Student: This site poses a mixed problem. Part of it is a greasy helical surface that wants to be buried away from water, yet acidic side chains crowd its edge, along with a few lysines. A binder must cover the grease without leaving those charges poorly matched. The target is a VapC family toxin from Cyanophyceae, the toxin half of a type II toxin-antitoxin system, and the sequence shown may be one domain of it.
Target sequence: MNAIVVDTHAIVWYFLQSKKLSAPALTAIDNADSVYLAAISVIEIIYLQEKGKIPEVALQRLNQALADSHTSWLVMPLTIEIAQSIMQIPRNIVPEMADRIIAATAFYLSLPLVTCDSKIHSVNMQIIW
Starting minibinder, 63 residues: GLSKEQKFFIGLQLLAKATTAEELREILAEYIPDYEEMFDEKEERRKRRRRENGDDDFDFDFN

This is the structural model for those sequences.
């Protein structure tokens, strides 16, 4: 019933138990019936781990959550409908394609996006931070 | 064979079903082998914006 979409920063900070994750974001993730992430965020987390920017345990915990059918964590694939919705995310507001795909996922599903990026407020989307 | 764009879309669909790190890495190697370049470019643009604008771009900080 209650679903949210999370961006890459929120995922990493959640699984690292980082204080950089805001209290509203943590509460939203812990209380959601479904926590969706875009597949592109999985790729970004692999990249960050291989560059040594985040510890391997972040990816390990994400994988554990995705493998466990009892958790709320689900990967949303890039469907044709979501891909078409990328056009609704202005490039001058969200210049990076990975970030546009994440925003388009939330936009298409009409779900709140958990993100610390304040510039996304100019897109007609519900933001949690 | 499949085009780069076709492989990208297939790779993202397969990643949605993957459950282990090994499976994820195998999908990336087959379908999106240039993902590193994509995110290297994102990082370079982030660094440039920080130098030019003083914006609060988030860095990952796990300490």
């Amino acid at each position: 019933m209650n679903a949210i979409v999370v961006d890459t920063h929120a995922i990493v900070w959640y699984f690292l138990q980082s204080k950089k994750l805001s209290a509203p974001a943590l509460t939203a993730i812990d209380n959601a019936d479904s926590v969706y992430l875009a597949a592109i965020s999985v790729i970004e987390i692999i990249y960050l781990q291989e560059k040594g920017k985040i510890p391997e345990v972040a990816l390990q915990r994400l994988n554990q959550a995705l493998a466990d059918s009892h958790t709320s964590w689900l990967v949303m694939p890039l469907t044709i409908e979501i891909a078409q919705s990328i056009m609704q995310i202005p490039r001058n507001i969200v210049p990076e394609m990975a970030d546009r795909i994440i925003a388009a996922t939330a936009f298409y599903l009409s779900l709140p996006l958990v993100t610390c990026d304040s510039k996304i407020h100019s897109v007609n989307m519900q933001i949690i931070w | 064979g499949l085009s780069k764009e076709q492989k990208f879309f297939i790779g993202l669909q397969l990643l949605a079903k993957a459950t282990t790190a090994e499976e994820l890495r195998e999908i990336l190697a087959e379908y999106i082998p240039d993902y590193e370049e994509m995110f290297d470019e994102k990082e370079e643009r982030r660094k440039r914006r920080r130098r030019e604008n003083g914006d609060d771009d988030f860095d990952f900080d796990f300490n």

Tutor: On the target, I40, V42, I43 and I46 supply much of the grease, and E44, E50, E96 and D99 supply negative charge. The binder covers them with three helices and a phenylalanine-rich tail. Structures and binding outcomes here are all calculated, not measured, so experiments would have to confirm them.

Student: Let's start on the binder's helix 3. K42 forms salt bridges with target E44 and D99 and packs against E96. What does the edit K42L do?

Tutor: The mutant is predicted to bind much better, so K42L enters the working design. L42 keeps only the packing on E96. Losing two salt bridges looks costly, but a likely reason is that a nonpolar side chain gives up less by leaving water than a charged one does.

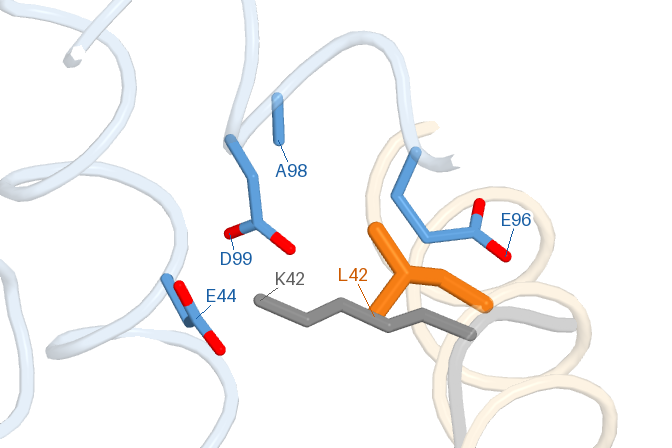
K42L, with the old side chain in gray, the new one in orange and target residues E44, E96, A98 and D99 in blue. In every panel, a dashed line is a polar contact in that particular model; a bond that most other predictions lack is treated as absent in the text.

Student: Next is F8, on helix 1, which packs on target I40 and I101. What if the edit is F8L?

Tutor: This one is predicted to bind worse, and F8 stays. L8 has no steady contact with the target. Leucine is greasy too, but it is smaller than phenylalanine and probably covers less here.

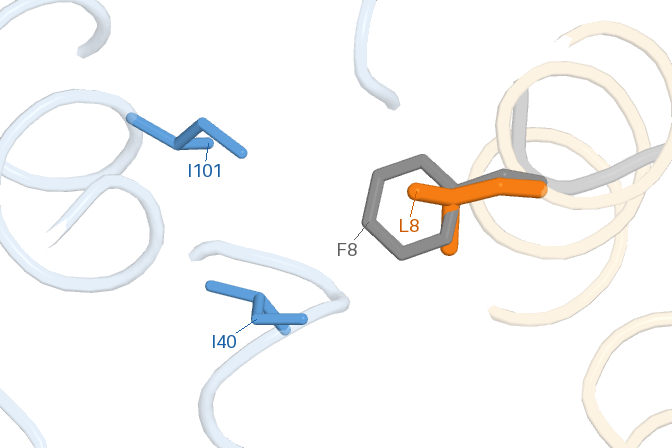
F8L beside target residues I40 and I101.

Student: F39 on helix 3 lies over target I40, I43, E44 and Y47. How does F39M fare?

Tutor: The edit is predicted to be harmful, so the working design is unchanged. M39 still packs on I43, E44 and Y47 but loses I40. Methionine is nonpolar but not aromatic, and the flat ring probably suits this greasy patch better.

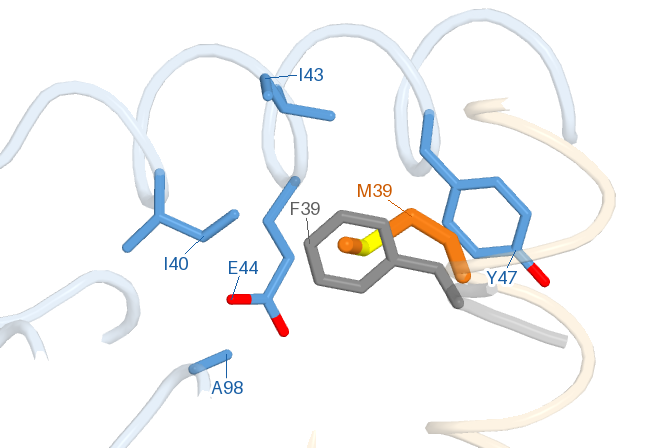
F39M beside target residues I40, I43, E44, Y47 and A98.

Student: On helix 2, L28 packs on target I43 and I46. Does a larger greasy residue, L28F, change much?

Tutor: It does: L28F is predicted to bind far worse and is dropped. The model finds no reliable placement for the mutant, so there are no new contacts to interpret. The ring may simply be too big for the space leucine fills.

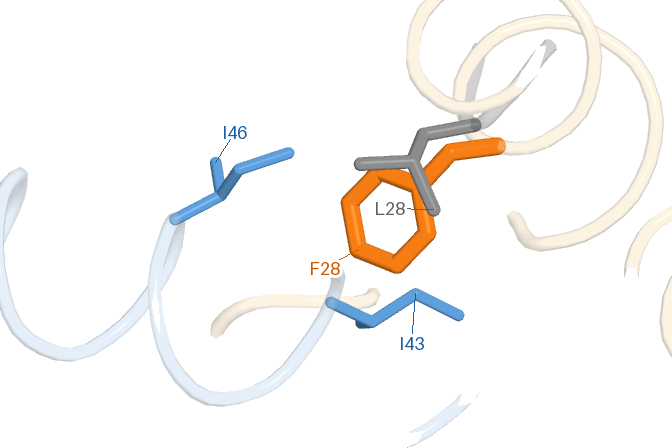
L28F beside target residues I43 and I46.

Student: I32 sits in a loop and makes only marginal contact with target I43. What about I32L, which merely rearranges the same atoms?

Tutor: Despite that, binding is predicted to be far worse, and I32 remains. L32 has the same marginal contact with I43, so the contacts don't explain the loss.

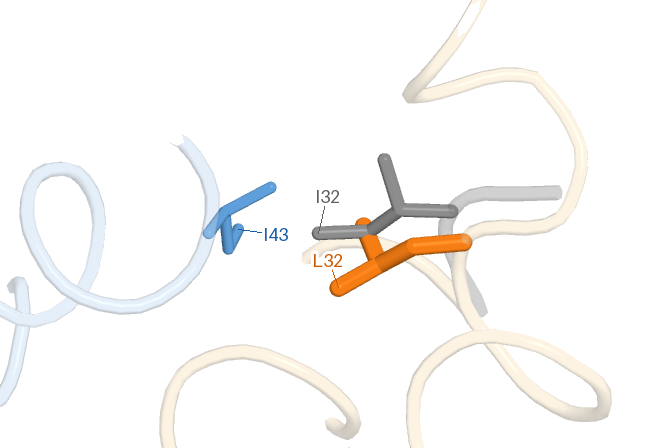
I32L beside target residue I43.

Student: L15, on helix 1, packs on target I43. The edit L15I is another swap between isomers. What happens?

Tutor: The mutant is predicted to bind better, and I15 joins the working design. I15 packs on A39 and V42 as well as I43. Isoleucine branches closer to the backbone, and that shape probably fits this greasy patch better.

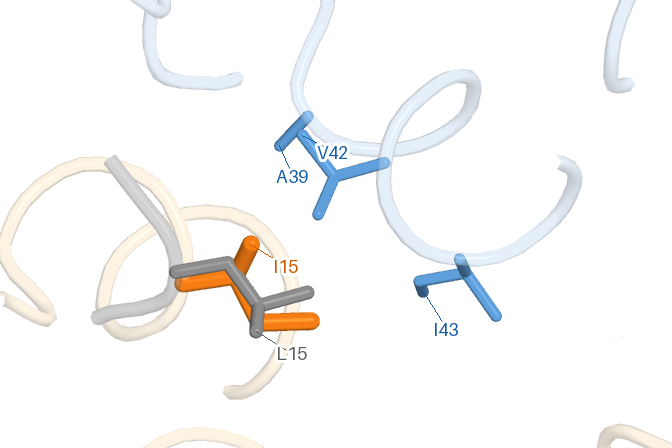
L15I beside target residues A39, V42 and I43.

Student: F58 is in the tail, packed on target W13. What does adding a hydroxyl, F58Y, do?

Tutor: Very little: the edit is predicted to be harmless, with binding about the same, and the working design keeps F58. Y58 packs on H9, C116 and D117, and its backbone hydrogen-bonds to H9. Both residues are aromatic, which may be why the swap is tolerated.

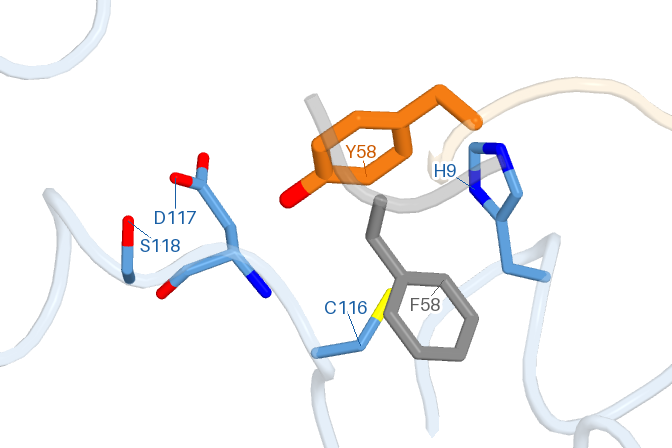
F58Y, with the old binder laid onto the new pose, beside target residues H9, C116, D117 and S118.

Student: Back on helix 3, R45 packs on target E96 and forms a salt bridge with it. What if that becomes R45W?

Tutor: R45W is predicted to be very harmful, so R45 stays. W45 packs on P95 and E96 but cannot form the salt bridge, and the binder's R49 loses its packing on the same two residues. Tryptophan carries no positive charge to answer the glutamate, which is the likely problem.

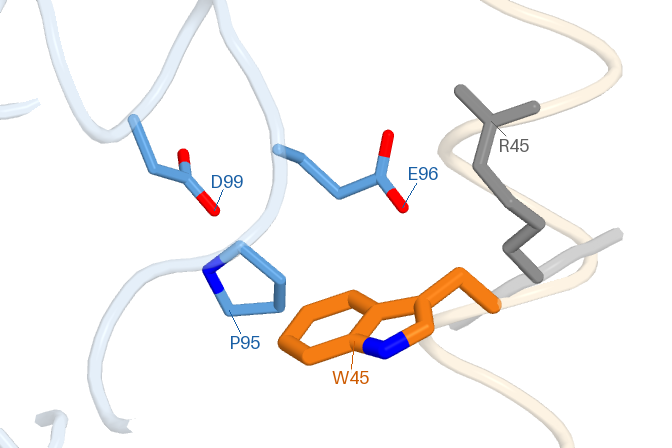
R45W beside target residues P95, E96 and D99.

Student: Position 8 again, with F8 packed on target I40. This time the edit is F8I. Does a branched side chain do the job?

Tutor: No, it is predicted to bind worse, and F8 is retained. Like L8, I8 has no steady contact with the target. Both replacements are greasy but smaller and not aromatic, so size or the ring probably matters here.

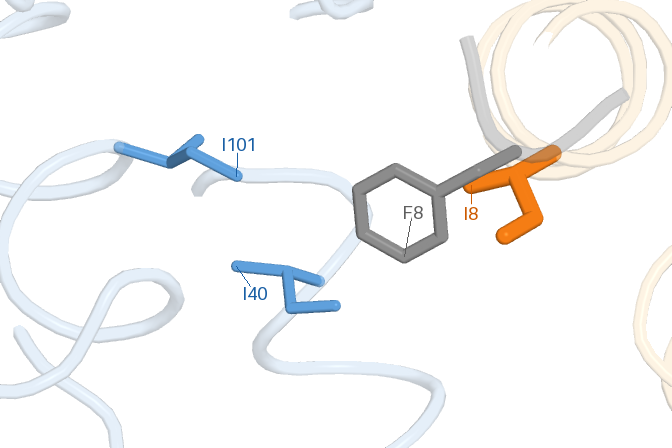
F8I beside target residues I40 and I101.

Student: Y35 on helix 3 packs on target I43, I46 and Y47 and hydrogen-bonds to E50. How does Y35M do?

Tutor: Far worse, by prediction, so Y35 stays. The model cannot place this mutant with confidence, so its contacts can't be read. Methionine has neither the ring nor the hydroxyl, and losing either could hurt.

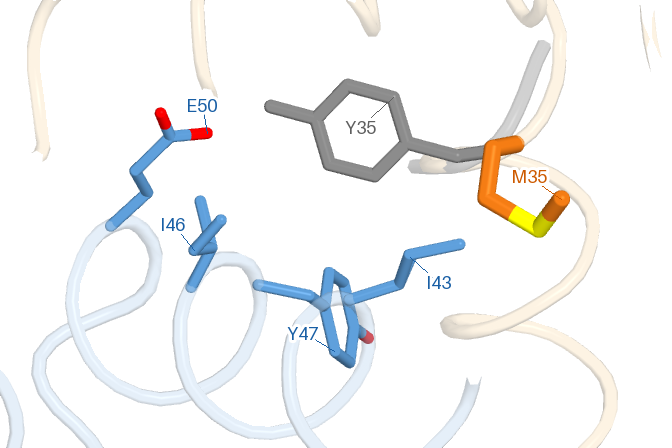
Y35M beside target residues I43, I46, Y47 and E50.

Student: D40, also on helix 3, has a salt bridge with target K51, and it packs on Y47 and hydrogen-bonds to it. What about D40Y?

Tutor: Binding is predicted to stay about the same, and the working design keeps D40. Y40 retains only a hydrogen bond from its backbone to Y47. Meanwhile the binder's E43 picks up a salt bridge with target K53 and a hydrogen bond to Y47, which may offset what is lost.

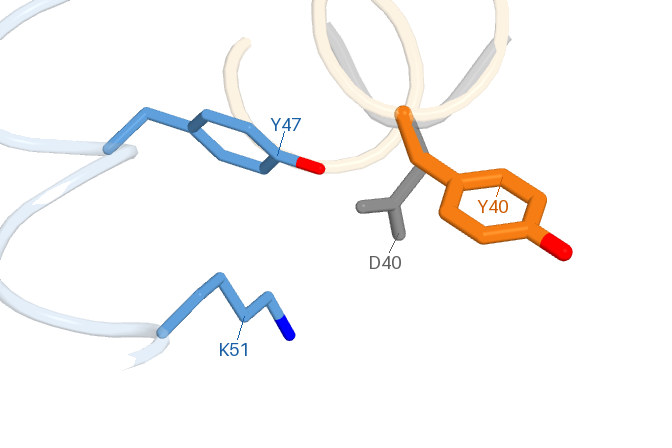
D40Y beside target residues Y47 and K51.

Student: L12, on helix 1, packs on target A39, I40, I43 and L78. The edit is L12E, a charge placed among greasy neighbors. What is the outcome?

Tutor: The mutant is predicted to bind better, so E12 is carried forward. It still packs on A39 and L78, and its side chain hydrogen-bonds to the backbone of L78. That bond probably helps repay the cost of bringing a charge here.

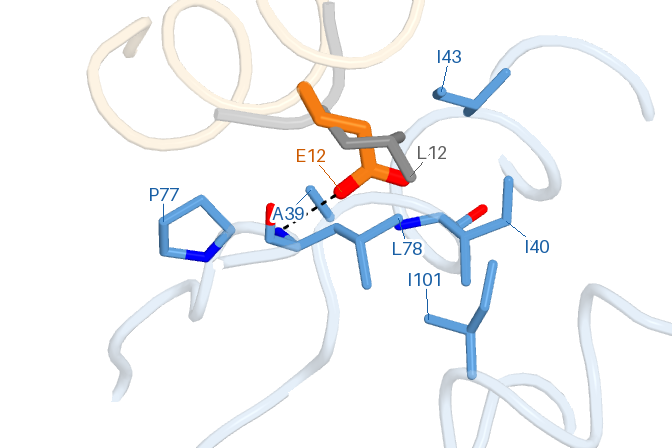
L12E beside target residues A39, I40, I43, P77, L78 and I101.

Student: With E12 in place, I15 packs on target V42 and I43. What if I15L restores the original leucine?

Tutor: That is predicted to be very harmful, and I15 stays. L15 loses its packing on V42 and I43, leaving a backbone-to-backbone hydrogen bond with L78, and E12 loses its contacts with A39 and L78. Leucine's different shape probably fits less well, in line with the earlier swap at this position.

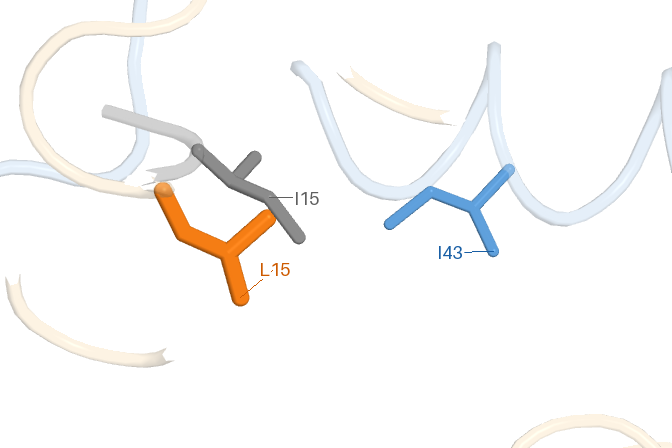
I15L, with the old binder laid onto the new pose, beside target residue I43.

Student: F58Y comes up again in this newer background, where F58 packs on target H9 and C116. Does the answer change?

Tutor: It doesn't: binding is again predicted to be about equal, and F58 stays. Y58 packs on H9 alone. An aromatic ring appears to be enough here, with or without the hydroxyl.

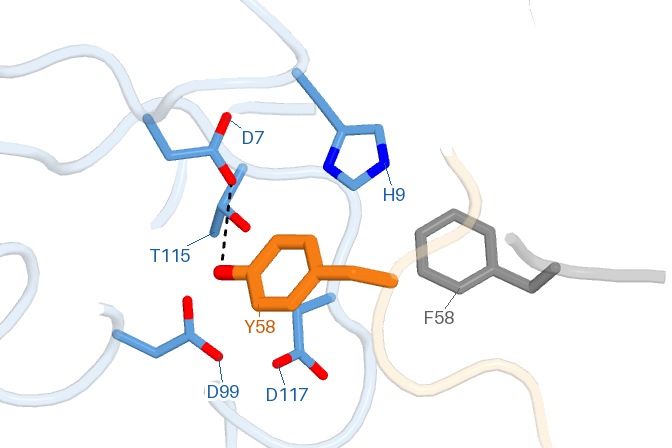
F58Y, with the old binder laid onto the new pose, beside target residues D7, H9, D99, T115 and D117.

Student: L42 now packs on target E96. What does L42Y do?

Tutor: It is predicted to bind far worse, so L42 stays. The mutant has no trustworthy pose, so new contacts can't be described. Tyrosine is bulkier and more polar than leucine, and either could be the trouble.

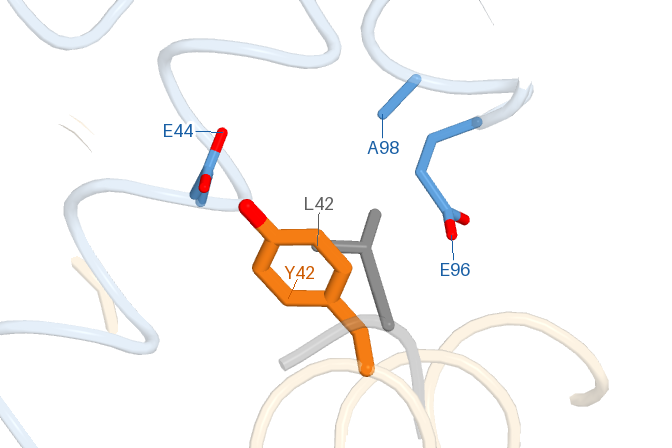
L42Y, laid onto the earlier design's pose, beside target residues E44, E96 and A98.

Student: The same L42, packed on E96, could instead carry a positive charge close to the target's acids. How about L42R?

Tutor: This too is predicted to be far worse, and L42 is kept. Again the model settles on no dependable pose. Arginine's charge probably costs too much to bury, which agrees with lysine also trailing leucine here.

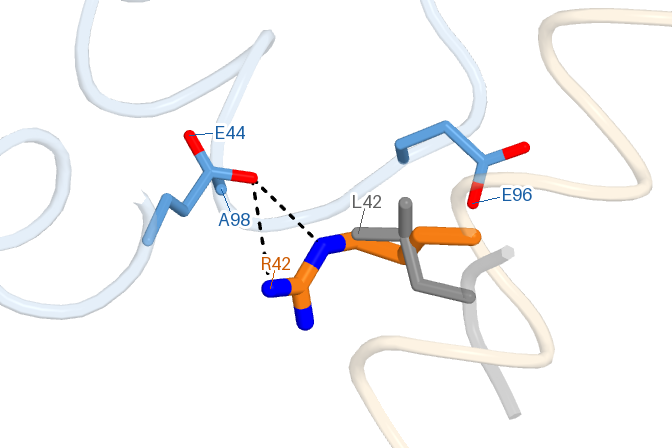
L42R beside target residues E44, E96 and A98.

Student: E12 packs on target A39 and L78 and hydrogen-bonds to the backbone of L78. What if it becomes the shorter, uncharged E12N?

Tutor: The edit is predicted to be harmful, and E12 remains. N12 packs on the same two residues but lacks the hydrogen bond. Asparagine is polar too, so its shorter reach is a plausible reason.

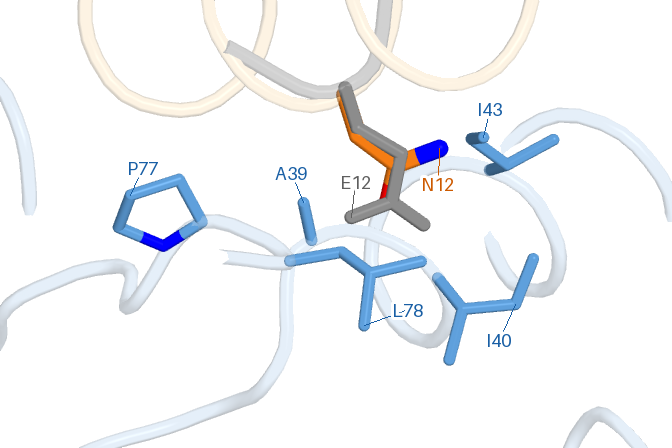
E12N beside target residues A39, I40, I43, P77 and L78.

Student: Finally, F62, near the end of the tail, packs on target V12, W13, L16 and I54. What does F62H do?

Tutor: It is predicted to bind far worse, so F62 stays. No confident placement emerges for the mutant. Histidine is also a ring, but a more polar one, which probably suits this greasy pocket poorly.

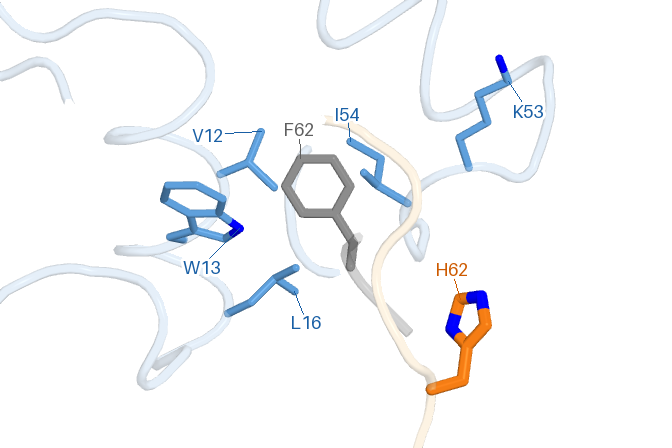
F62H, laid onto the earlier design's pose, beside target residues V12, W13, L16, K53 and I54.

Student: So which design comes out on top?

Tutor: The one carrying K42L, L15I and L12E, which is predicted to bind far better than the start.
Final design: GLSKEQKFFIGEQLIAKATTAEELREILAEYIPDYEEMFDELEERRKRRRRENGDDDFDFDFN

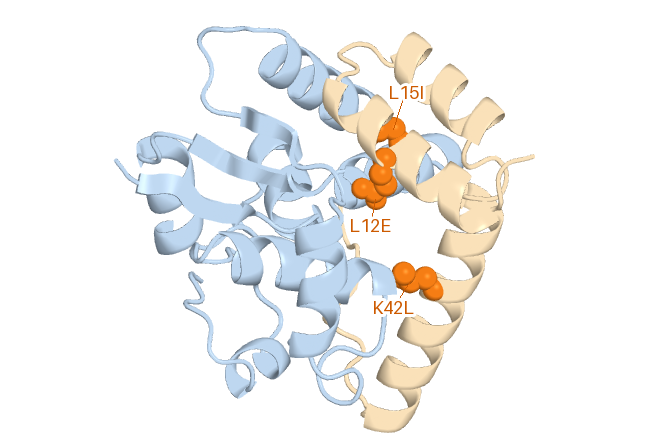
The whole final complex, with the target in pale blue, the binder in pale orange and the side chains that differ from the start as orange spheres.

Student: What does this target want from a binder, then?

Tutor: The predictions favor a greasy core matched closely in shape. Around I43 and its neighbors, that means isoleucine at 15, leucine at 28, and aromatics at 35 and 39; methionine does poorly at both of those. F62 should stay greasy and aromatic over W13 and I54, while position 58 accepts either phenylalanine or tyrosine. F8 outdoes leucine and isoleucine, though both tests predate E12, and F8 has no listed contact in the final model.

Polar groups seem to pay where they have a definite partner: E12 with the backbone of L78, and R45 with E96. Nearby acids alone don't justify a positive charge, since leucine at 42 is favored over lysine and arginine, as well as tyrosine. Position 40 tolerates aspartate or tyrosine. Avoid oversized rings at 28 and 42, and leave I32 alone, even though the contacts don't show why it matters.